Target, an ESX-1 secretion-associated protein from Gordonia: MSKFAYERSKWQHRVQVAQDAKKDLANLGQALDNLVGHNYFGIGCEEGTEVYTRLRDLVSAGVQRLSEYSAEASTLEATARSAESTLATADAESASQFRTPPR

Starting nanobody (each chain numbered sequentially, not by an antibody scheme): QVQLQESGGGLVQAGGSLRLSCAASGRITSNFDMGWYRQAPGKERELVATIFKNGVTLYADSVRGRFTIARDNAKNTVYLQMNSLNPEDTAVYYCNAVLDEDETGRVRFYWGQGTQVTVSS

In silico complex, binder last:
């Protein structure tokens, strides 16, 4: 396995994990919004509203950071994929140059 | 306050194409990520494609080269062009959007209701 194939696999895995976590946080945000609709935290008083707001802000910040990380990791994965492809092409061309020409 | 409406699903034969659309409506104050997930019977929902706020795209390996995600910022709409479909692509496809909608700049999460894609052999 080339170092670029290893880097591609590493960034691909990291992207997948981050996107899964983003999905889980999205689900958590919806669950929190549903609890507000059922007045579970006592939201309707100032203290309950503050708890909801702080939790919602943390979820939202996490999703945003995971989105930024995933975009950067996707770029790095694509760079490794391109380098891997370029190296594989160069190796095939070098191998063909050592074949005995038909004569 | 923001709603996601998917369209474009349906029945198609293997090798065929479909184009899914997902329109975000309501008050939207900032840039956003949009994407597509799918869920086949008896399986967990899996990522298909994402277009990030900065325009970077991401594809699951199973669809890379066959599917294309694109965004029309003027319409707050994302498209999934699905080519060379095979029966393994059969699933309910869900749109997801992560966007800013209020004056506090809070990021909010939205899921569409899903649209069925069925690929017959």
């Amino acid at each position: 396995m080339s170092k670029f194939a290893y880097e591609r696999s590493k960034w691909q895995h990291r992207v997948q994990v981050a996107q899964d976590a983003k999905k889980d946080l999205a689900n958590l945000g919806q669950a929190l919004d549903n609890l507000v609709g059922h007045n579970y935290f006592g939201i309707g008083c100032e203290e309950g509203t503050e708890v909801y707001t702080r939790l919602r802000d943390l979820v939202s910040a996490g999703v945003q950071r995971l989105s930024e990380y995933s975009a950067e990791a996707s770029t790095l994965e694509a760079t490794a994929r391109s380098a891997e492809s370029t190296l594989a092409t160069a190796d095939a061309e070098s191998a063909s140059q050592f074949r005995t020409p038909p004569r | 306050q923001v709603q996601l409406q998917e369209s474009g699903g349906g029945l198609v034969q293997a090798g065929g194409s479909l184009r899914l659309s997902c329109a975000a409506s309501g008050r939207i104050t900032s840039n956003f990520d949009m994407g597509w997930y799918r869920q086949a019977p008896g399986k967990e929902r899996e990522l298909v494609a994402t277009i990030f706020k900065n325009g970077v795209t991401l594809y699951a390996d199973s669809v890379r080269g066959r599917f294309t995600i694109a965004r029309d910022n003027a319409k707050n709409t994302v498209y999934l062009q699905m080519n060379s479909l095979n029966p393994e692509d059969t699933a309910v496809y869900y749109c997801n959007a992560v966007l800013d909608e209020d004056e506090t700049g809070r990021v909010r999460f939205y899921w569409g209701q899903g649209t069925q894609v069925t690929v017959s052999s």

All structures and changes in binding described here were predicted computationally, and none was observed in an experiment.

## Design 1: L58→T, V98→G, R108→N

In the starting binder, L58 (CDR2) packed against target V15 and Q19, V98 (CDR3) grazed target V63, and R108 (CDR3) lay near the like-charged target R56. With L58→T, V98→G and R108→N, the binder was predicted to hold the target less firmly. It could not be placed reliably. Lost nonpolar surface may have outweighed any relief of charge repulsion, and the starting binder remained the parent sequence.

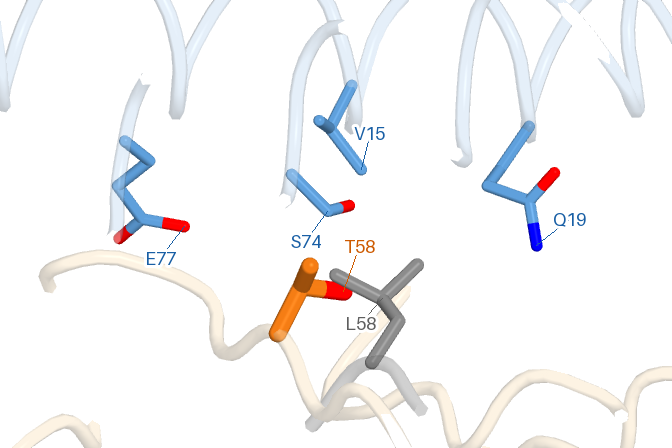
L58→T is shown with target V15, Q19, S74 and E77, with the old side chain gray, the new one orange and target residues blue. Each close-up shows one of several predicted models, with close polar atoms joined by dashes; some don't hold up in repeat predictions, and the text doesn't count them.

## Design 2: F52→T

Binder F52, in CDR2, rested on target Q19, S70 and A71. After F52→T, the binder showed a predicted loss in affinity relative to the parent sequence. No dependable binding geometry emerged. A small, polar threonine probably could not cover the helical surface that the aromatic ring had spanned.

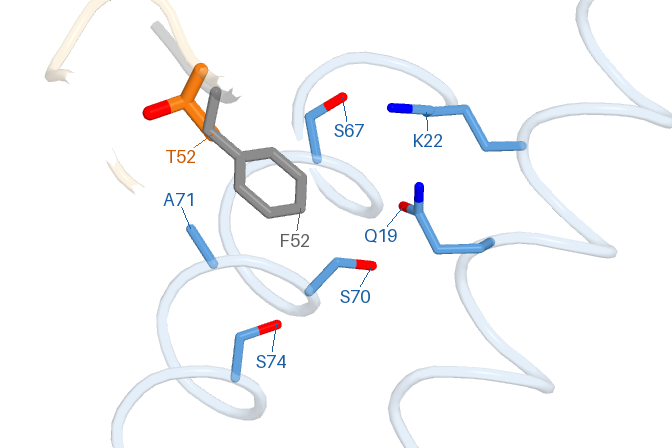
F52→T, superposed on the parent pose, is shown with target Q19, K22, S67, S70, A71 and S74.

## Design 3: R106→K

Binder R106, in CDR3, made only marginal contact with target T53 and D57. Computed binding strength for the R106→K variant seemed level with the parent sequence, although its placement was uncertain. Keeping the positive charge may have sufficed at so loosely engaged a position. The replacement was not retained.

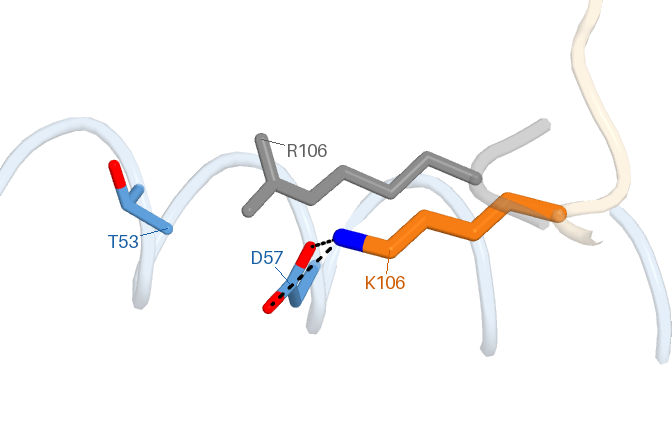
R106→K is shown with target T53 and D57.

## Design 4: V56→L, V107→A, R108→K

Binder V56 (CDR2) brushed target A71, S74 and T75. V107 (CDR3) packed against target S60 and formed a backbone hydrogen bond to it, while R108 sat near target R56. Following V56→L, V107→A and R108→K, the modelled complex was less stable. Its geometry was unresolved. Alanine could have kept the backbone bond but offered less packing, and lysine left the charge repulsion unrelieved.

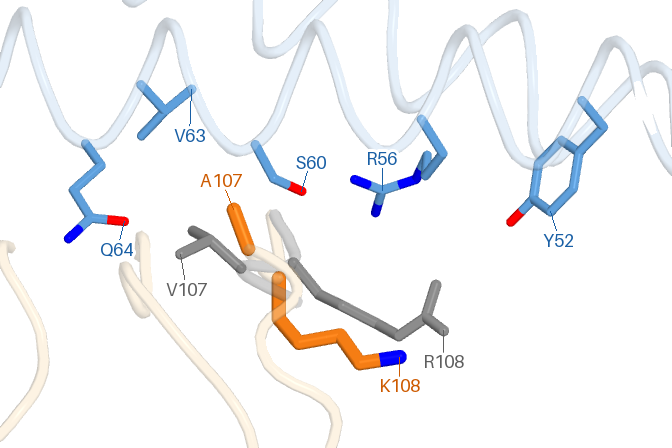
V107→A and R108→K are shown with target Y52, R56, S60, V63 and Q64.

## Design 5: D33→A, R106→Y, R108→Q

Binder D33, in CDR1, formed a salt bridge with target K22 and a hydrogen bond with target S67. R106 and R108 lay by target D57 and R56, respectively. When D33→A, R106→Y and R108→Q were combined, predicted binding worsened. No trustworthy pose was obtained. Alanine could make neither of the aspartate's bonds, a plausible cause that was not separated from the loss of the arginines.

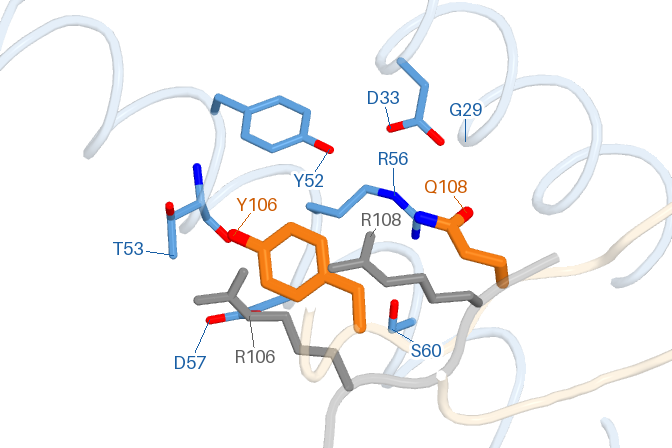
R106→Y and R108→Q, superposed on the parent pose, are shown with target D33, T53, R56, D57 and S60.

## Design 6: D33→L, N54→R, L58→F

Binder D33 bonded to target K22 and S67, N54 (CDR2) grazed target A71, and L58 covered target V15 and Q19. With D33→L, N54→R and L58→F in place, the binder was predicted to underperform the parent sequence. Its position on the target was uncertain. Leucine offered the target lysine no countercharge, and the larger CDR2 side chains may also have fitted poorly.

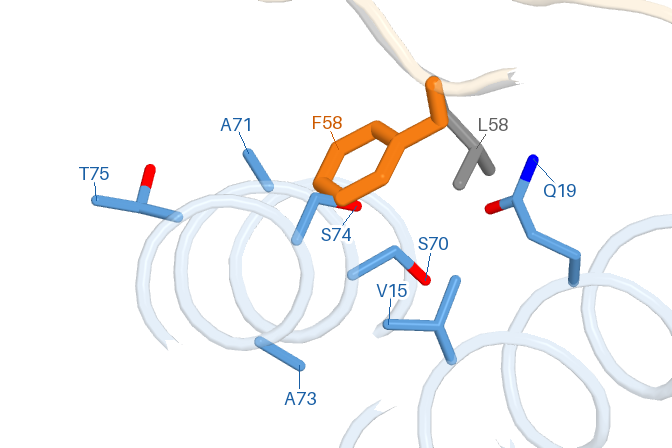
L58→F, superposed on the parent pose, is shown with target V15, Q19, S70, A71 and S74.

## Design 7: D33→L, N54→Y, R108→K

Binder D33 paired with target K22 and S67, N54 lay at the edge of target A71, and R108 neighboured target R56. With D33→L, N54→Y and R108→K, the binder was expected to hold the target less firmly. Again, no reliable pose resulted. Removal of the aspartate, shared with the previous two designs, was a likely contributor.

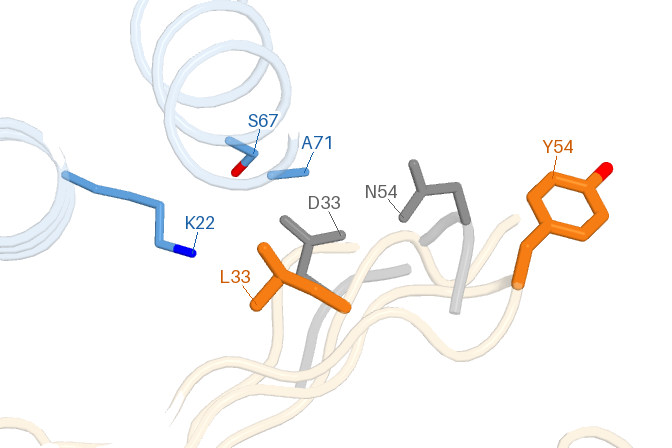
N54→Y and D33→L, superposed on the parent pose, are shown with target K22, S67 and A71.

## Design 8: E103→G

Binder E103, in CDR3, had no persistent contact with the target. After E103→G, the binder showed a large predicted gain in affinity, and this design became the parent sequence.

The glycine made no steady contact either. Elsewhere, binder F32 gained packing against target Q64, V56 against target T75 and V98 against target K22, while F52 left target Q19. The effect was therefore probably indirect: glycine's backbone freedom, or the removal of a negative charge, may have let the loop and its neighbours settle more closely.

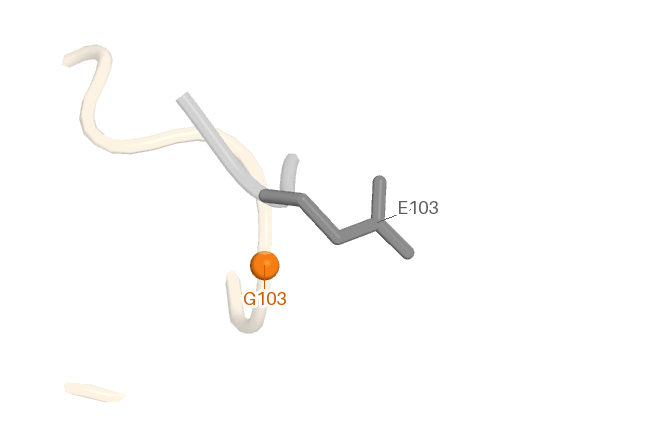
E103→G is shown, with no target residue close enough to be drawn.

## Design 9: D33→Y, F52→W, V98→T

In the new parent sequence, D33 still bonded to target K22 and S67, F52 lay on target S70, A71 and S74, and V98 packed against target K22 and V63. Predicted binding strength for the variant with D33→Y, F52→W and V98→T was far lower. It could not be positioned with confidence. Charge loss, added bulk and a hydroxyl at a nonpolar contact could each have contributed.

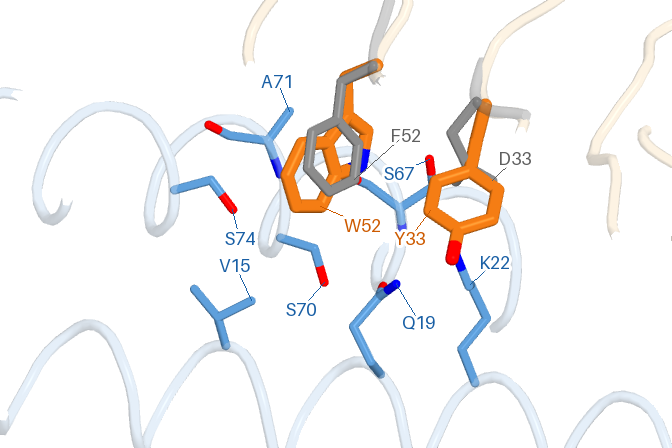
F52→W and D33→Y, superposed on the parent pose, are shown with target V15, K22, S67, S70, A71 and S74.

## Design 10: N31→D

Binder N31, in CDR1, did not touch the target consistently. Following N31→D, the modelled complex was less stable. The aspartate also found no partner. Binder V107 gained a backbone hydrogen bond to target R56 and packing against target V63, but V98, F109 and W111 lost their packing against target V63, K22 and K23, respectively. The added charge may have shifted the loops, although no direct contact explained it.

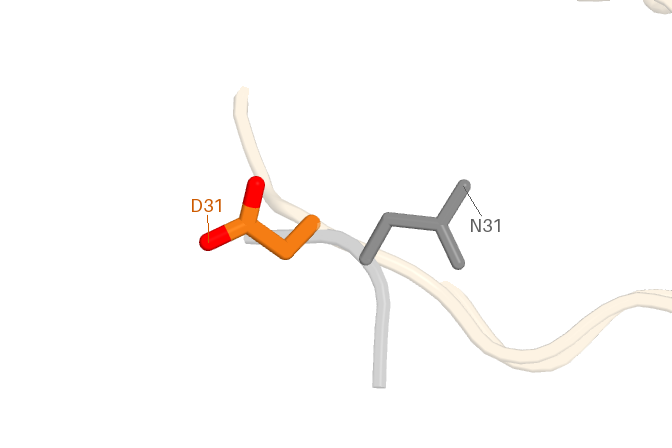
N31→D is shown, with no target residue within drawing range.

## Design 11: F32→Y, L58→G, G103→D

Binder F32 (CDR1) packed against target Q64, L58 rested on target V15 and Q19, and G103 had no steady contact. When F32→Y, L58→G and G103→D were combined, predicted binding worsened sharply. The binder adopted a different pose, in which G58 only grazed target S60 and neither Y32 nor D103 engaged the target steadily. Losing the leucine's packing and returning an acid to position 103 were both plausible causes.

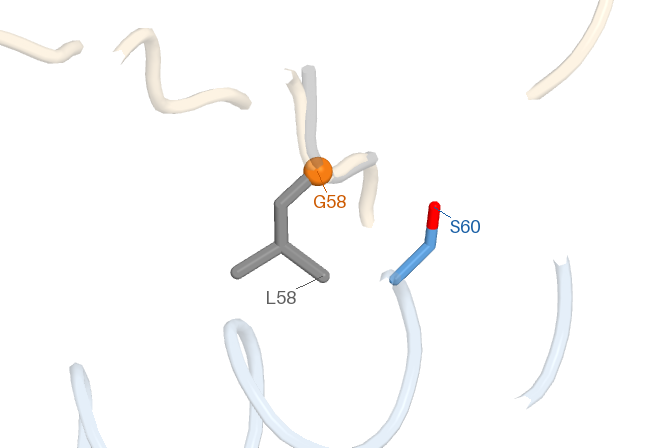
L58→G is shown with target S60, with the parent binder superposed on the variant's pose.

## Design 12: F52→W, L58→D, R108→Y

Binder F52 covered target S70, A71 and S74, and L58 covered target V15 and Q19. R108 packed against target R56 despite their like charges, and formed a salt bridge with the target's own D33. With F52→W, L58→D and R108→Y in place, the binder was predicted to underperform the parent sequence by a wide margin.

W52 additionally reached target V15 and S67, and Y108 kept the packing on target R56 without the salt bridge. D58 lay on target S74 and, like binder D61, close to the acidic target E77. Binder V107 gained target V63, but F32, Y37 and V56 lost packing. Charge repulsion and these losses probably outweighed the tryptophan's wider reach.

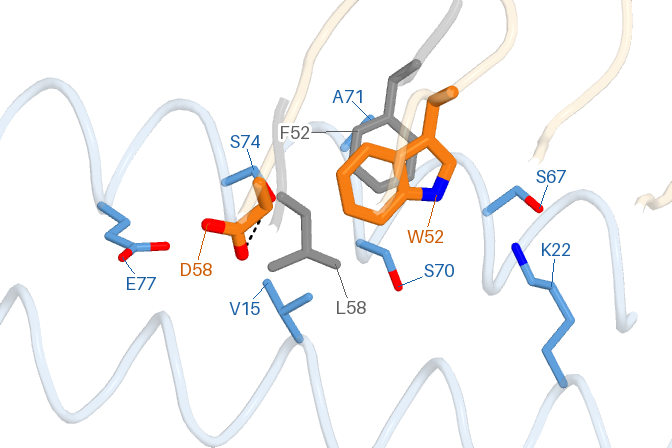
F52→W and L58→D are shown with target V15, S67, S70, A71, S74 and E77.

## Design 13: T50→A, R106→K, R108→H

Binder T50 (CDR2) hydrogen-bonded to target Q19. R106 and R108 both packed against target R56 and formed salt bridges with target D57 and D33, respectively. With T50→A, R106→K and R108→H, the binder was predicted to hold the target far less firmly. No convincing pose was found. Alanine lacked the bonding hydroxyl, and a mostly neutral histidine would pair poorly with an acid. Lysine, tolerated earlier, may also have mattered now that position 106 was more engaged.

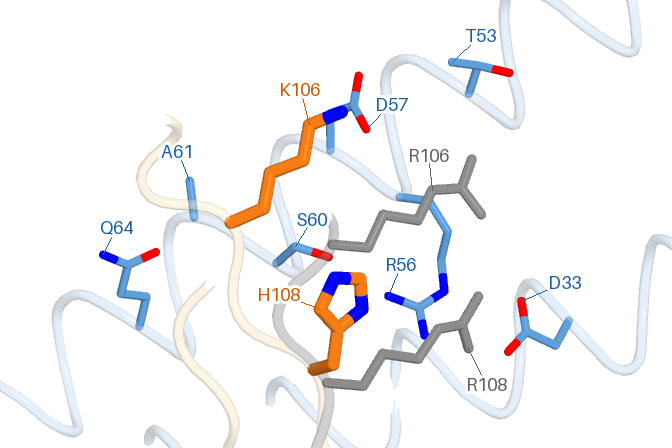
R106→K and R108→H, superposed on the parent pose, are shown with target D33, T53, R56, D57 and S60.

## Design 14: T57→K

Binder T57, in CDR2, had no lasting target contact. After T57→K, the binder showed predicted parity in affinity with the parent sequence. The lysine likewise stayed clear of the target, probably explaining the tolerance, while binder F52 regained packing against target Q19. The parent sequence was kept.

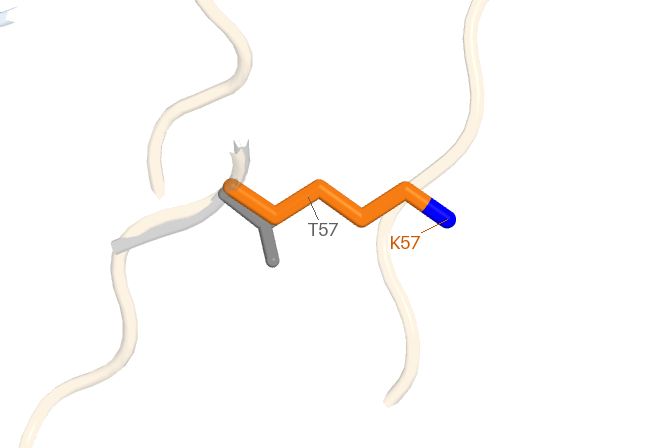
T57→K is shown, with no target residue near enough to be drawn.

## Design 15: D33→N

Binder D33 made its salt bridge to target K22 and hydrogen bond to target S67. Computed binding strength for the D33→N variant was far lower than for the parent sequence, and no reliable pose remained. Asparagine has nearly the same shape and can still hydrogen-bond, so this isolated replacement pointed to the negative charge as the key feature, consistent with the earlier alanine, leucine and tyrosine variants.

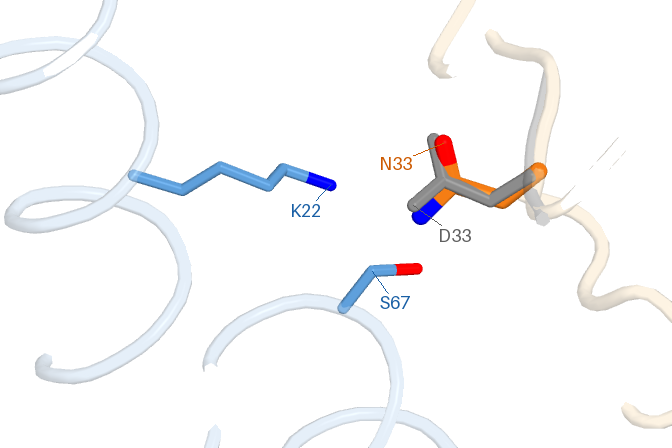
D33→N, superposed on the parent pose, is shown with target K22 and S67.

## Design 16: I28→T, F32→Y, D102→P

Binder F32 packed against target Q64, whereas I28 (CDR1) and D102 (CDR3) had no steady contact. Following I28→T, F32→Y and D102→P, the modelled complex was much less stable. None of the new residues touched the target consistently, and binder Y37, V56 and V98 lost packing against target K23, T75 and K22, respectively. Such scattered losses suggested a change in loop shape or seating.

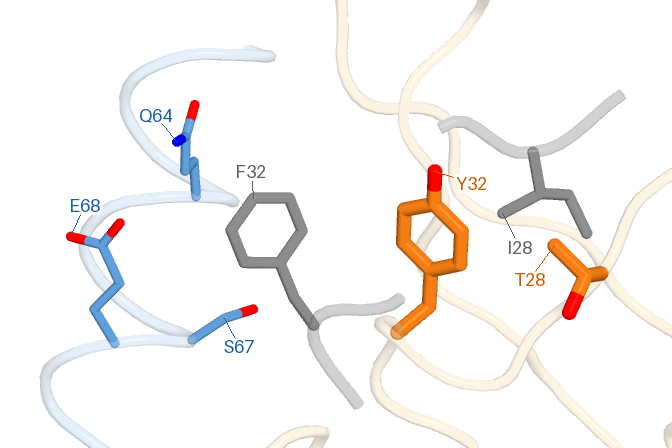
F32→Y and I28→T are shown with target Q64, S67 and E68.

## Design 17: F32→Y, T57→K, D102→P

Of the binder's F32, T57 and D102, only F32 steadily touched the target, at Q64. When F32→Y, T57→K and D102→P were combined, predicted binding improved, and all three were carried into the parent sequence.

Y32 kept the packing against target Q64, K57 and P102 made no steady contact, and binder R106 gained packing against target S60. Proline may have stiffened CDR3 favorably, but no replacement could be credited alone. The contrast with Design 16 suggested that I28→T had been harmful, or that K57 helped in this combination.

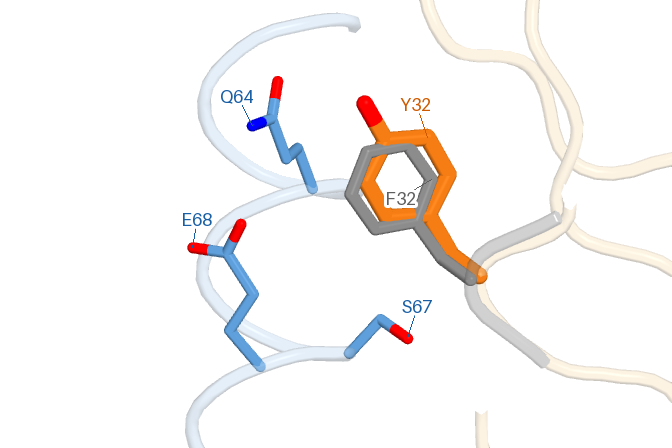
F32→Y is shown with target Q64, S67 and E68.

## Design 18: F52→V, N54→G, R106→Q

Binder F52 lay on target S70, A71 and S74, and N54 hydrogen-bonded to target T75. R106 packed against target R56 and S60 and formed a salt bridge with target D57. With F52→V, N54→G and R106→Q in place, the binder was predicted to fall far short of the parent sequence.

The pose shifted: V52 only brushed target K22, and G54 and Q106 had no steady contact. Binder Y37, T50 and V56 also lost their interactions with target K23, Q19 and T75, respectively. Removing a ring, a hydrogen bond and a charge together probably loosened both loops' hold.

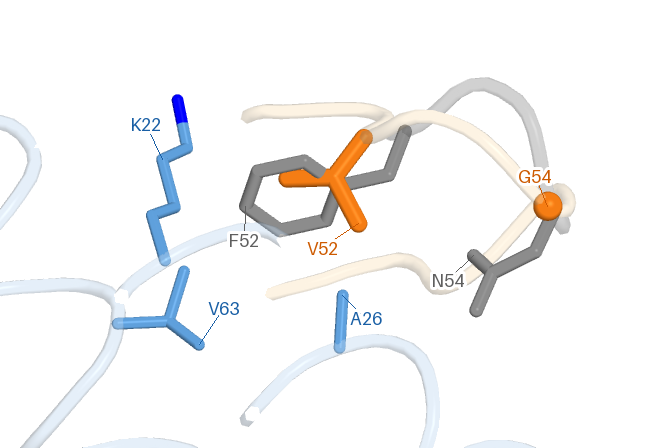
F52→V and N54→G are shown with target K22, A26 and V63, with the parent binder superposed on the variant's pose.

## What the predictions favor

Design 17 was the best overall, with a confidently modelled interface and far stronger predicted binding than the starting binder. It carried F32→Y, T57→K, D102→P and E103→G.

Final sequence: QVQLQESGGGLVQAGGSLRLSCAASGRITSNYDMGWYRQAPGKERELVATIFKNGVKLYADSVRGRFTIARDNAKNTVYLQMNSLNPEDTAVYYCNAVLDEPGTGRVRFYWGQGTQVTVSS

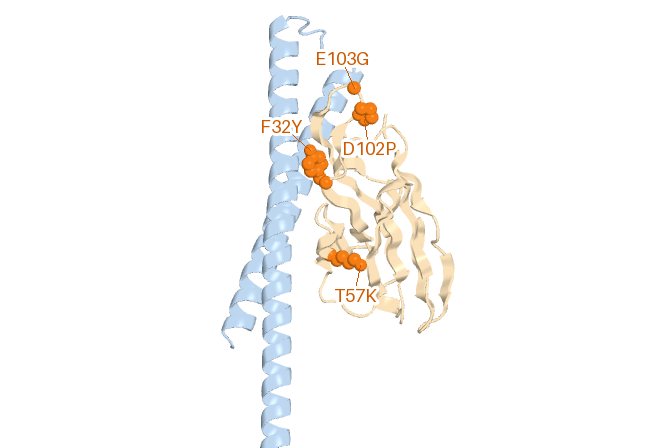
The whole final complex is shown with the target pale blue, the binder pale orange and side chains that differ from the start as orange spheres.

On this helical target, the predictions most clearly favored an aspartate at binder position 33, facing target K22 and S67, and phenylalanine at 52, over target S70, A71 and S74. In CDR3, they favored a glycine at 103, although it made no steady target contact.

Support for other positions came from modelled contacts and combined replacements. Nonpolar or aromatic binder residues supplied packing: L58 on target V15 and Q19, V98 on target K22 and V63, F109 on target K22 and A26, and Y32 on target Q64. Binder T50 and N54 supplied hydrogen bonds to target Q19 and T75, and the V107 backbone to target S60. Arginines at 106 and 108 paired with target D57 and D33. The untested framework also contributed, with Y37 and W111 on target K23, L47 on target Q19, D61 bonded to target Q12 and R64 paired with target E77.

The predictions argued against neutralizing binder D33, shrinking F52 or adding an acid at position 31. Less directly, they disfavored an acid at 58 near target E77, and giving up the salt bridge of binder R108 merely to avoid its like-charged neighbour, target R56.